Designing a minibinder for an ECF sigma factor

A tryptophan on one of the target's helices is the landmark of this binding site, which also takes in neighbouring helices and proline-rich loops. The target is an RNA polymerase sigma-70 factor of the ECF subfamily from Bacteroidota, possibly just one domain of it. All structures and outcomes here are computed predictions, and real binding may differ.

Target sequence: MEKEFLQTINEHQGIIGKVCRMYCTEQADAEDLFQEIVLQLWKAWPRFNRQSKVSTWLYRISLNTAITGFRRSRTRPVFRPLGFDQDNYAEPPPQRMDLQYAPELQQAISTLNKFDKSLLLLYLDDKPYSEIAEILGLSVSNVGVKINRIKKRLKEILQP

Starting binder, 64 residues: MDRKKARLISWYLRGFRALEEAYEEGGLSDKELRELKEQLEEAFYRGMERLEREEREEEERERQ

In silico complex, binder last:
């Protein structure tokens, strides 16, 4: 059970990273969101029945976690497993926070509410509208209307 | 308890990624990468086993 979960998350870790970079500007916030997403994925794993793609399931849980407004204070993980050889193994570095998009686009994205960020993230990830609708629980026509609105807003911000 | 398990999983995932990055940068041989990944996995399973044991012991106290 744990082995299959770890393999699945390792293979799709990029999804979690994209979500963290979309919703967080500081490294500590991104680390907190990452841990919360992992918690939600772990809790949901026993009920994941594979009727949807793994990527759809991962996006659904990761984005819902981010949108729900997780804003925990700076929690520092101090957990170390018993028996890990600290003398021969350096502690893994914190996950680095790099810009996902060009700076001007990144600034424009910061003006969007949390739900609109999710729409834009999936659109820029080249997801078809039907998949975006499935992930976010919207109709395909509603996805189209909302993405068009977001595109117009971003065009206005990015043009002088 | 669930938060402690999530912290252990997060620690494992970051460690796994760090080892792959070190390998891609040429800092680890194939053998070193394999050995360190095995050590990371073993530490994860020992940690999870400890957390699950603590959970069972807590449940037994609550039944008594």
């Amino acid at each position: 059970m744990e082995k299959e979960f770890l393999q699945t998350i390792n293979e799709h870790q990029g999804i979690i990273g994209k979500v963290c970079r979309m919703y967080c500007t500081e490294q500590a916030d991104a680390e907190d969101l990452f841990q919360e997403i992992v918690l939600q994925l772990w809790k949901a794993w026993p009920r994941f029945n594979r009727q949807s793609k793994v990527s759809t399931w991962l996006y659904r849980i990761s984005l819902n976690t981010a949108i729900t407004g997780f804003r925990r204070s700076r929690t520092r993980p101090v957990f170390r497993p018993l028996g890990f050889d600290q003398d021969n193994y350096a502690e893994p570095p914190p996950q680095r926070m790099d810009l996902q998009y060009a700076p001007e686009l990144q600034q424009a994205i910061s003006t969007l509410n949390k739900f609109d960020k999710s729409l834009l993230l999936l659109y820029l990830d080249d997801k078809p509208y039907s998949e975006i609708a499935e992930i976010l629980g919207l109709s395909v026509s509603n996805v189209g209307v909302k993405i068009n609105r977001i595109k117009k807003r971003l065009k206005e911000i990015l043009q002088p | 308890m669930d938060r402690k398990k999530a912290r252990l999983i997060s620690w494992y995932l970051r460690g796994f990624r760090a080892l792959e990055e070190a390998y891609e940068e040429g800092g680890l041989s194939d053998k070193e990468l394999r050995e360190l990944k095995e050590q990371l996995e073993e530490a994860f399973y020992r940690g999870m086993e400890r957390l699950e044991r603590e959970e069972r012991e807590e449940e037994e106290r609550e039944r008594q």

The binder meets the target with two helices. Each mutant is made from the working design, the best binder so far, and compared with it.

1. Q: What do R14H+M48W, one mutation on each binder helix, do to the starting design?

A: The mutant scores far above it and becomes the working design. Arg14 lies against target Pro92, whereas His14 hydrogen-bonds to target Glu31 and rests on Phe34. Trp48 keeps methionine's contact with the landmark, target Trp42, and also reaches Glu2. Both new rings plausibly suit their aromatic neighbours, but their contributions cannot be separated.

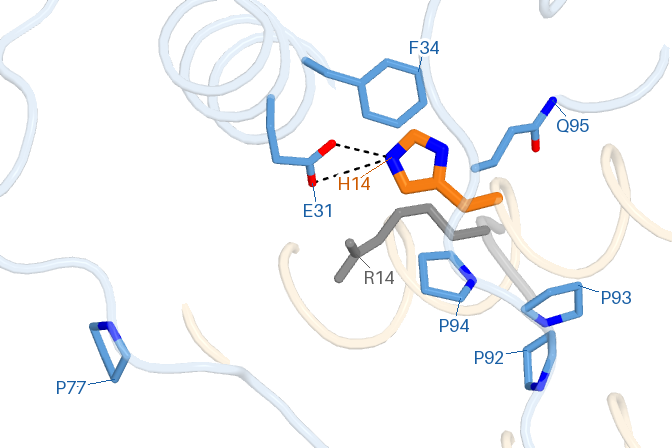
R14H is shown with the old side chain gray, the new one orange, and target residues including Glu31, Phe34 and Pro92 blue. These views use one predicted model apiece and draw its polar contacts as dashes; the discussion ignores those that don't recur across predictions.

2. Q: How does R3E+A6P, early in helix 1, fare?

A: It scores far below the working design, with no reliable bound structure predicted. Before mutation, Arg3 forms a salt bridge with target Glu36, and Ala6 nestles against target Val38 and Leu39. Glutamate could turn that attraction into repulsion, while proline, lacking a backbone hydrogen-bond donor, could distort the helix.

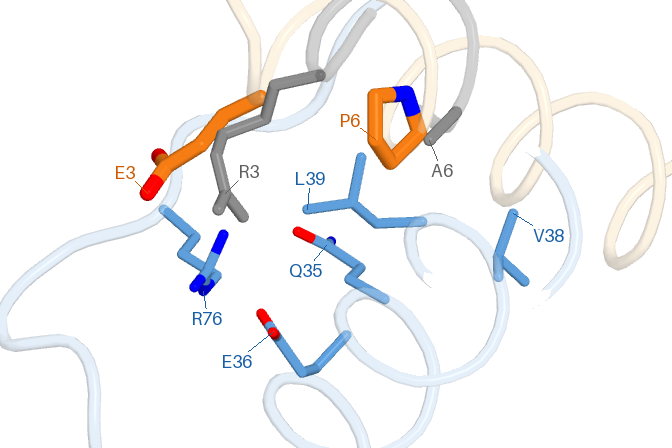
R3E+A6P is shown with target Glu36, Val38 and Leu39.

3. Q: What follows from F44L+E54Q on helix 2?

A: The pair is predicted to diminish binding. Leu44 touches target Leu6 as phenylalanine does, and position 54 has no lasting contact either way. However, the binder shifts: its Tyr45 and Trp48 trade target Glu2 for Met1, and its Leu8 leaves target Phe79. The larger ring at 44 may help hold the binder in place.

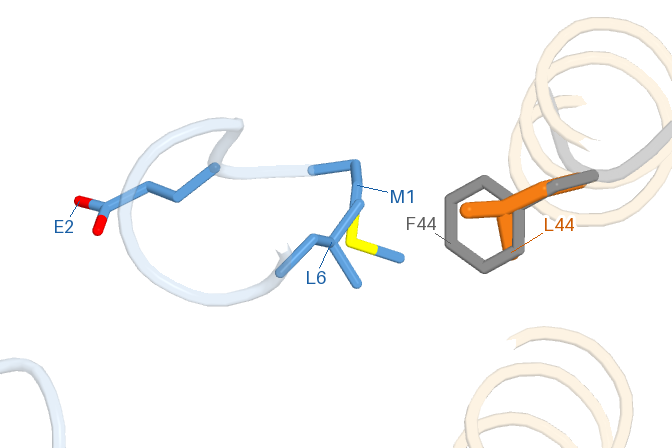
F44L appears beside target Met1, Glu2 and Leu6.

4. Q: What about the helix 1 neighbours R17H+A18L?

A: This mutant scores below the working design. Arg17 grazes target Gln13 and Gln95, and His17 only Gln13. Leu18 makes fuller contact with target Pro93 than alanine does. Meanwhile, binder His14 switches its hydrogen bond from target Glu31 to Gln95, and binder Leu8 loses target Phe79. These rearrangements may outweigh the added packing.

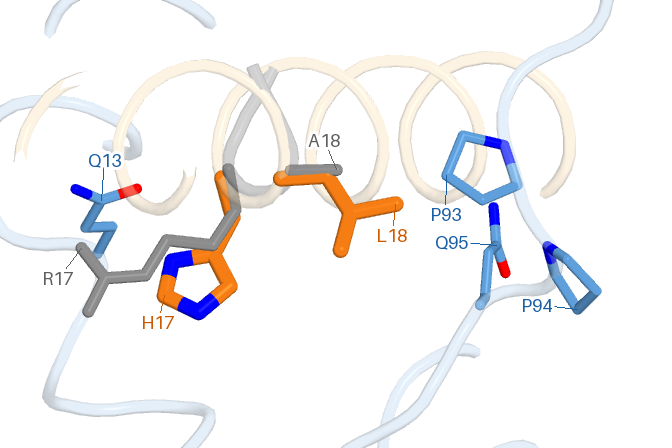
R17H+A18L is drawn with target Gln13, Pro93 and Gln95.

5. Q: What happens with H14F on helix 1 and L40A on helix 2?

A: They are predicted to diminish binding sharply, leaving the binder's placement uncertain. Phenylalanine is aromatic but cannot reproduce the His14 hydrogen bond to target Glu31. Leu40 has no steady target partner in the working design, though it touches target Phe84 in the starting one and might support the binder's fold. Either loss could matter.

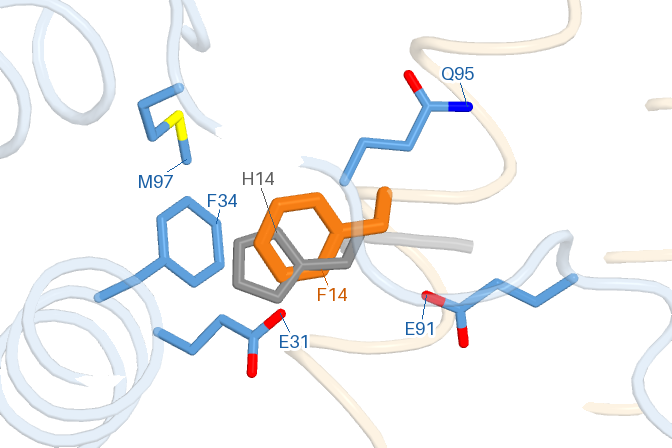
H14F is shown near target Glu31, Phe34 and Gln95.

6. Q: How does Q39W+F44Y on helix 2 compare?

A: It scores far below the working design. Neither glutamine nor tryptophan at 39 holds onto the target, and Tyr44 retains phenylalanine's contact with target Leu6. Binder Tyr45 loses target Glu2, but the contacts do little to explain so large a drop.

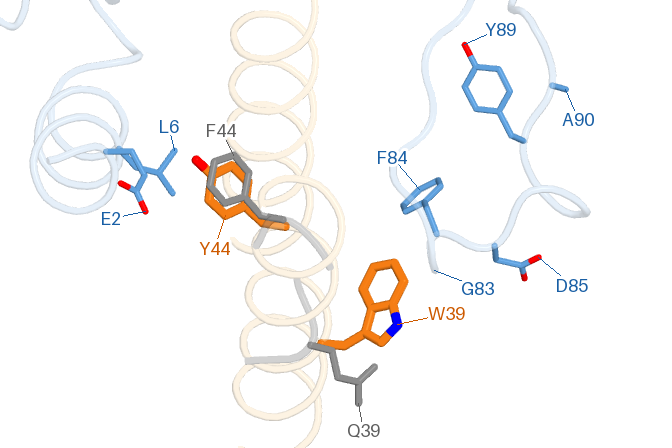
Q39W+F44Y appears with target Glu2, Leu6 and Phe84.

7. Q: What comes of two methionines on helix 1, Y12M+H14M?

A: The mutant scores below the working design. Met12 only brushes target Leu6, where tyrosine sits firmly. Met14 stays against target Phe34 but gives up the hydrogen bond to Glu31. Flexible methionines probably substitute poorly for a broad ring at one site and a polar ring at the other.

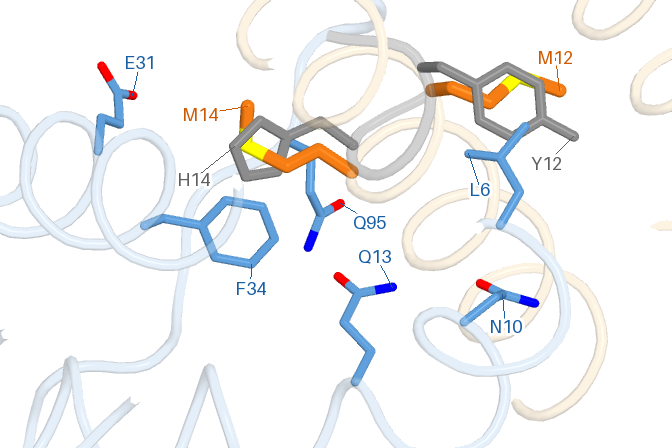
Y12M+H14M is drawn with target Leu6, Glu31 and Phe34.

8. Q: What is the effect of S10E+E42W, spanning both helices?

A: It is predicted to diminish binding greatly, and no dependable complex emerges. Ser10 sits against target Phe34, while Glu42 has no regular target contact. A glutamate at 10 may be too long for the space, and would bring negative charge near target Glu31. The new tryptophan could also contribute.

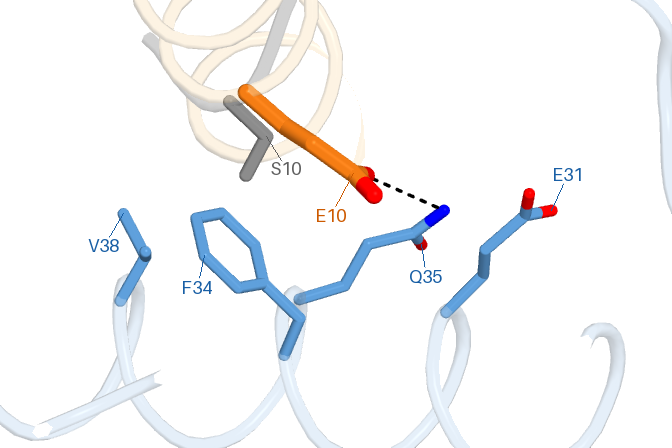
S10E is shown among target Glu31, Phe34, Gln35 and Val38.

9. Q: Where does S10T+F16H on helix 1 land?

A: It scores above the working design and replaces it. Thr10 keeps serine's contact with target Phe34 and adds a hydrogen bond to Gln35. His16 lies against target Asn10 as phenylalanine does, offering that amide a more polar partner. The binder's Ala6 backbone also bonds to target Gln35, and its Asp2 meets target Trp42 and Lys43, although its Leu8 loses target Phe79. Better polar matching may explain the joint gain.

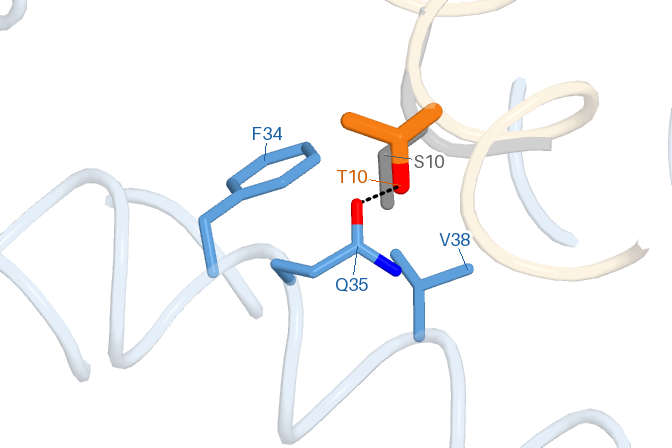
S10T appears beside target Phe34, Gln35 and Val38.

10. Q: What does I9T on helix 1 do alongside L40A?

A: Together they score far below the working design. Ile9 fills a hydrophobic patch of target Phe5, Leu6, Val38 and Trp42. Thr9 packs against only Val38, though it hydrogen-bonds to Trp42. The recent contacts of binder Asp2 and Ala6 vanish, while binder Trp48 gains a hydrogen bond to target Glu2. Lost hydrophobic burial is a likely cause, but Ala40, which like leucine lacks steady contact, may share the blame.

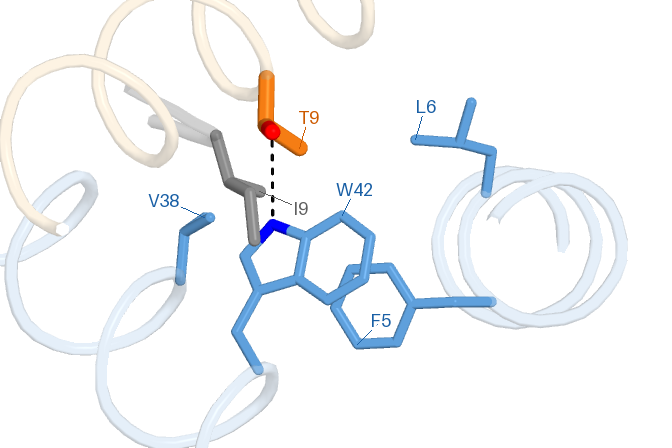
I9T is drawn with target Phe5, Leu6, Val38 and Trp42.

11. Q: How does L13F+L51I, changing a leucine on each helix, turn out?

A: The mutant scores far below the working design and cannot be placed with confidence. Leu13 fits among target Ile9, Asn10 and Phe34, and Leu51 touches target Leu82. Phenylalanine may overfill the first site, and isoleucine, branching closer to the backbone, may fit the second poorly.

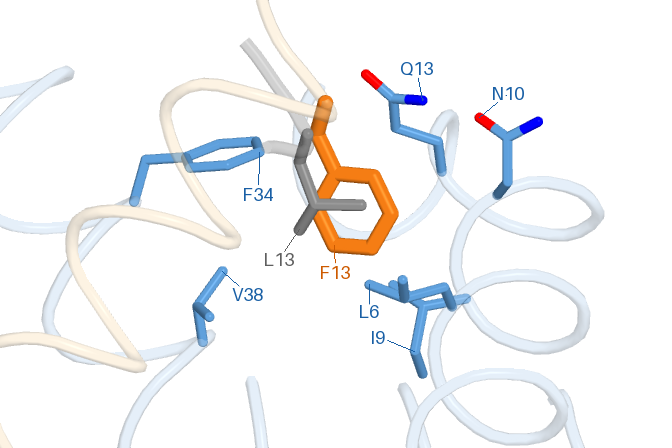
L13F is shown with target Ile9, Asn10 and Phe34.

12. Q: What if the two helices exchange aromatic residues, Y12F+F44Y?

A: The exchange is predicted to boost binding and is carried forward. Both positions touch target Leu6 before and after. Binder His16 gains a hydrogen bond to target Asn10, binder Tyr45 moves from target Glu2 to Lys3, and binder Asp2 loses target Lys43. F44Y also occurs in mutant 6, so its value may depend on the surrounding residues, or its partner mutations may drive both results.

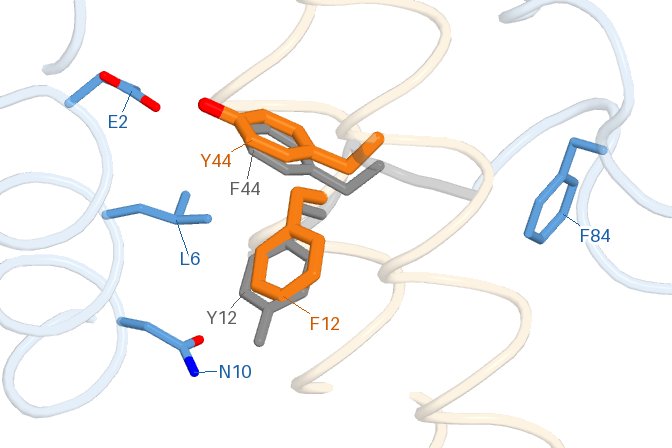
Y12F+F44Y appears with target Leu6, Asn10 and Phe84.

13. Q: What results from Q39E+E57A on helix 2?

A: The pair scores below the working design. Gln39 skims target Phe84 and Asn88, Glu39 keeps neither contact, and position 57 stays unengaged. The binder shifts, its Trp11 losing target Pro92 and its Ala18 losing target Pro93, while its Asp2 regains target Lys43. A looser hold on the proline-rich loop may be the cost.

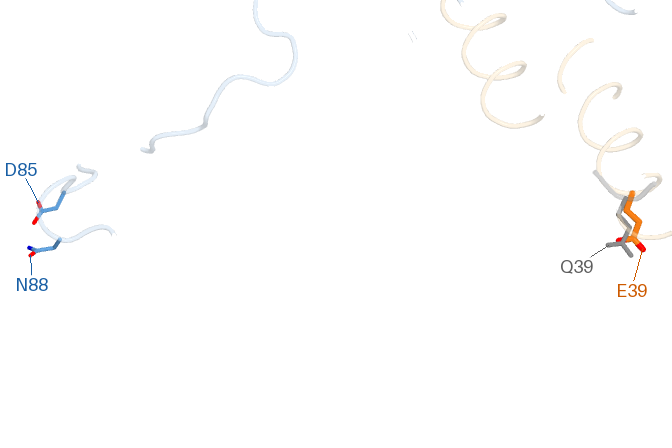
Q39E is drawn beside target Asp85 and Asn88.

14. Q: What about an aspartate on each helix, E21D+Y45D?

A: The mutant scores about level with the working design and is not kept. Asp21 drops glutamate's faint contact with target Arg96. Asp45 replaces tyrosine's packing against target Lys3 with a salt bridge. The charge pair may simply make up for the contacts surrendered.

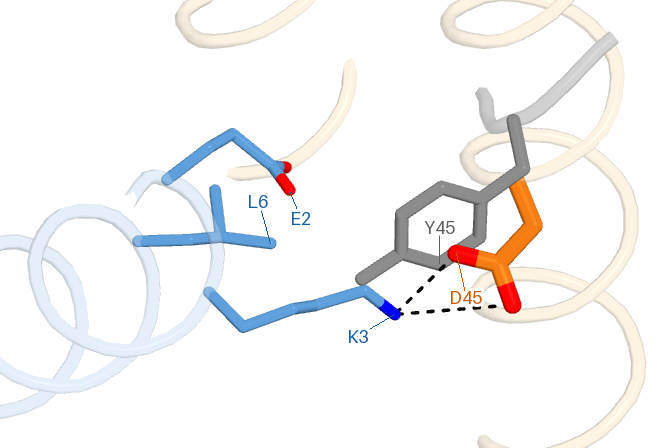
Y45D is shown near target Glu2, Lys3 and Leu6.

15. Q: How does W11L on helix 1 fare with L40R?

A: The combination is predicted to diminish binding severely. Trp11 spans target Pro81, Phe84, Tyr89 and Pro92, and the smaller leucine holds none of them. Binder Ala6 and Leu13 lose backbone hydrogen bonds to target Gln35 and Gln13, and binder Ala18 leaves target Pro93. This cluster probably needs a broad ring, although Arg40, itself without lasting target contact, might also disturb the fold.

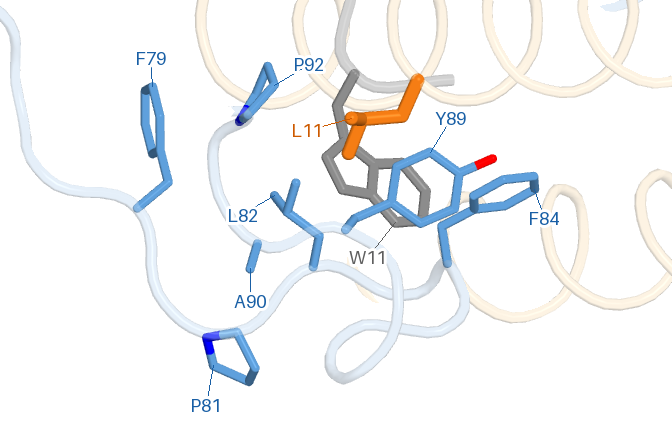
W11L appears among target Pro81, Phe84, Tyr89 and Pro92.

16. Q: What does H16Q+W48M, which restores the original methionine, do?

A: It scores far below the working design. Gln16 merely grazes target Asn10, losing histidine's hydrogen bond. Met48 gives up tryptophan's contact with target Trp42 and scarcely reaches Glu2. Binder Asp2 also leaves target Trp42, the binder's Ala6 bond is lost, and its Glu52 nears the like-charged target Glu2. Both rings may help seat the binder.

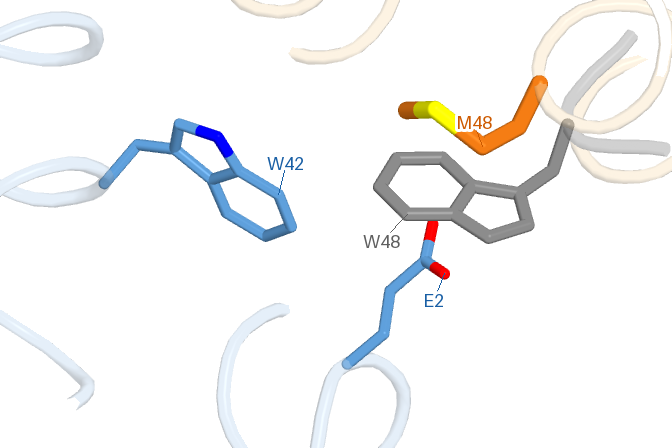
W48M is drawn with target Glu2 and Trp42.

17. Q: And R46K+W48M, both on helix 2?

A: This pairing scores below the working design. Arg46 rests on target Gly83 and hydrogen-bonds to its backbone. Lysine keeps the charge but loses the contact, perhaps through shorter reach. Met48 holds neither target Glu2 nor Trp42, though binder Phe12 gains target Asn10. Three mutants now point toward tryptophan at 48, without any isolating it.

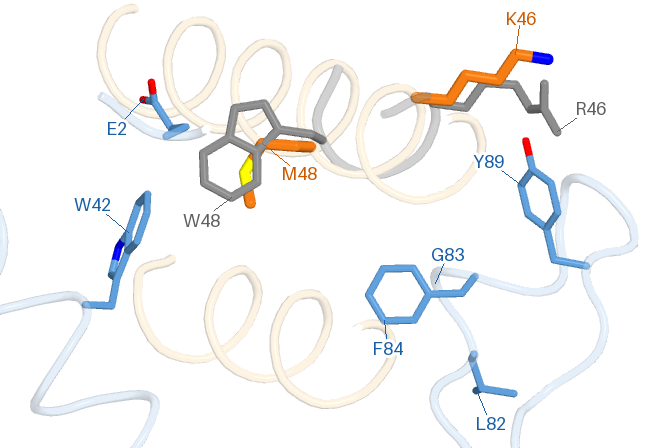
R46K+W48M is shown with target Glu2, Trp42 and Gly83.

18. Q: What happens with L8I+L19E on helix 1?

A: The mutations are predicted to diminish binding greatly. Leu8 touches target Phe79 in the current working design, and Ile8 does not. Position 19 lacks a steady partner either way. The binder moves, losing its backbone bonds to target Gln35 and Gln13 and its contact with target Lys3. Altered branching or the new charge could be responsible.

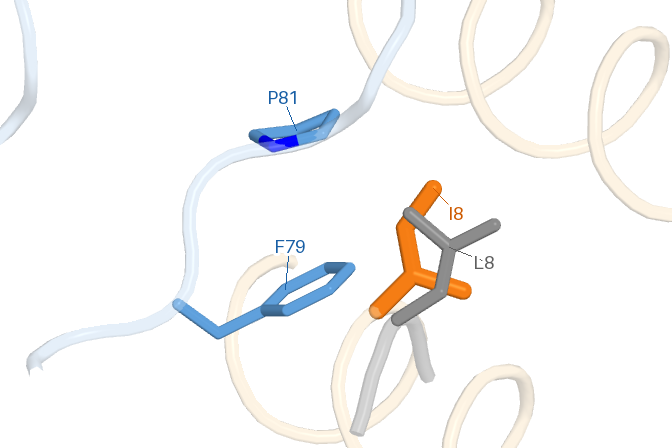
L8I appears beside target Phe79 and Pro81.

The best design overall is mutant 12, carrying S10T+Y12F+R14H+F16H+F44Y+M48W. It scores far above the start, and its interface is predicted with confidence.

Final sequence: MDRKKARLITWFLHGHRALEEAYEEGGLSDKELRELKEQLEEAYYRGWERLEREEREEEERERQ

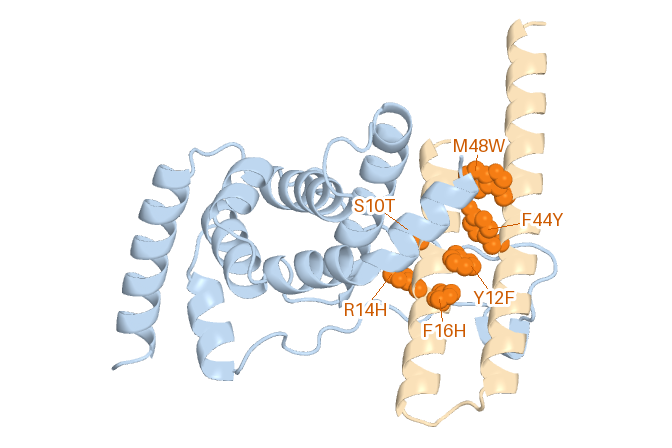
The final complex shows the target in pale blue and the binder in pale orange, with side chains changed from the start as orange spheres.

The predictions favor a hydrophobic core on binder helix 1: Ile9 against target Phe5, Val38 and Trp42, Trp11 across the target's proline and aromatic cluster, and Leu13 beside target Phe34. They also favor binder rings at 12 and 44 over target Leu6, and binder Trp48 against target Trp42. Around this core they favor hydrogen bonds, from binder Thr10, His14, His16 and Arg46 to target Gln35, Glu31, Asn10 and the Gly83 backbone, respectively.

They disfavor shrinking or reshaping the core side chains, removing those hydrogen-bond partners, and placing proline at binder position 6 or glutamate at 3 or 10. Binder Leu40 also seems worth keeping, since every mutant that replaces it scores far below its parent. Because all mutations come in pairs, each preference for a single position remains an inference.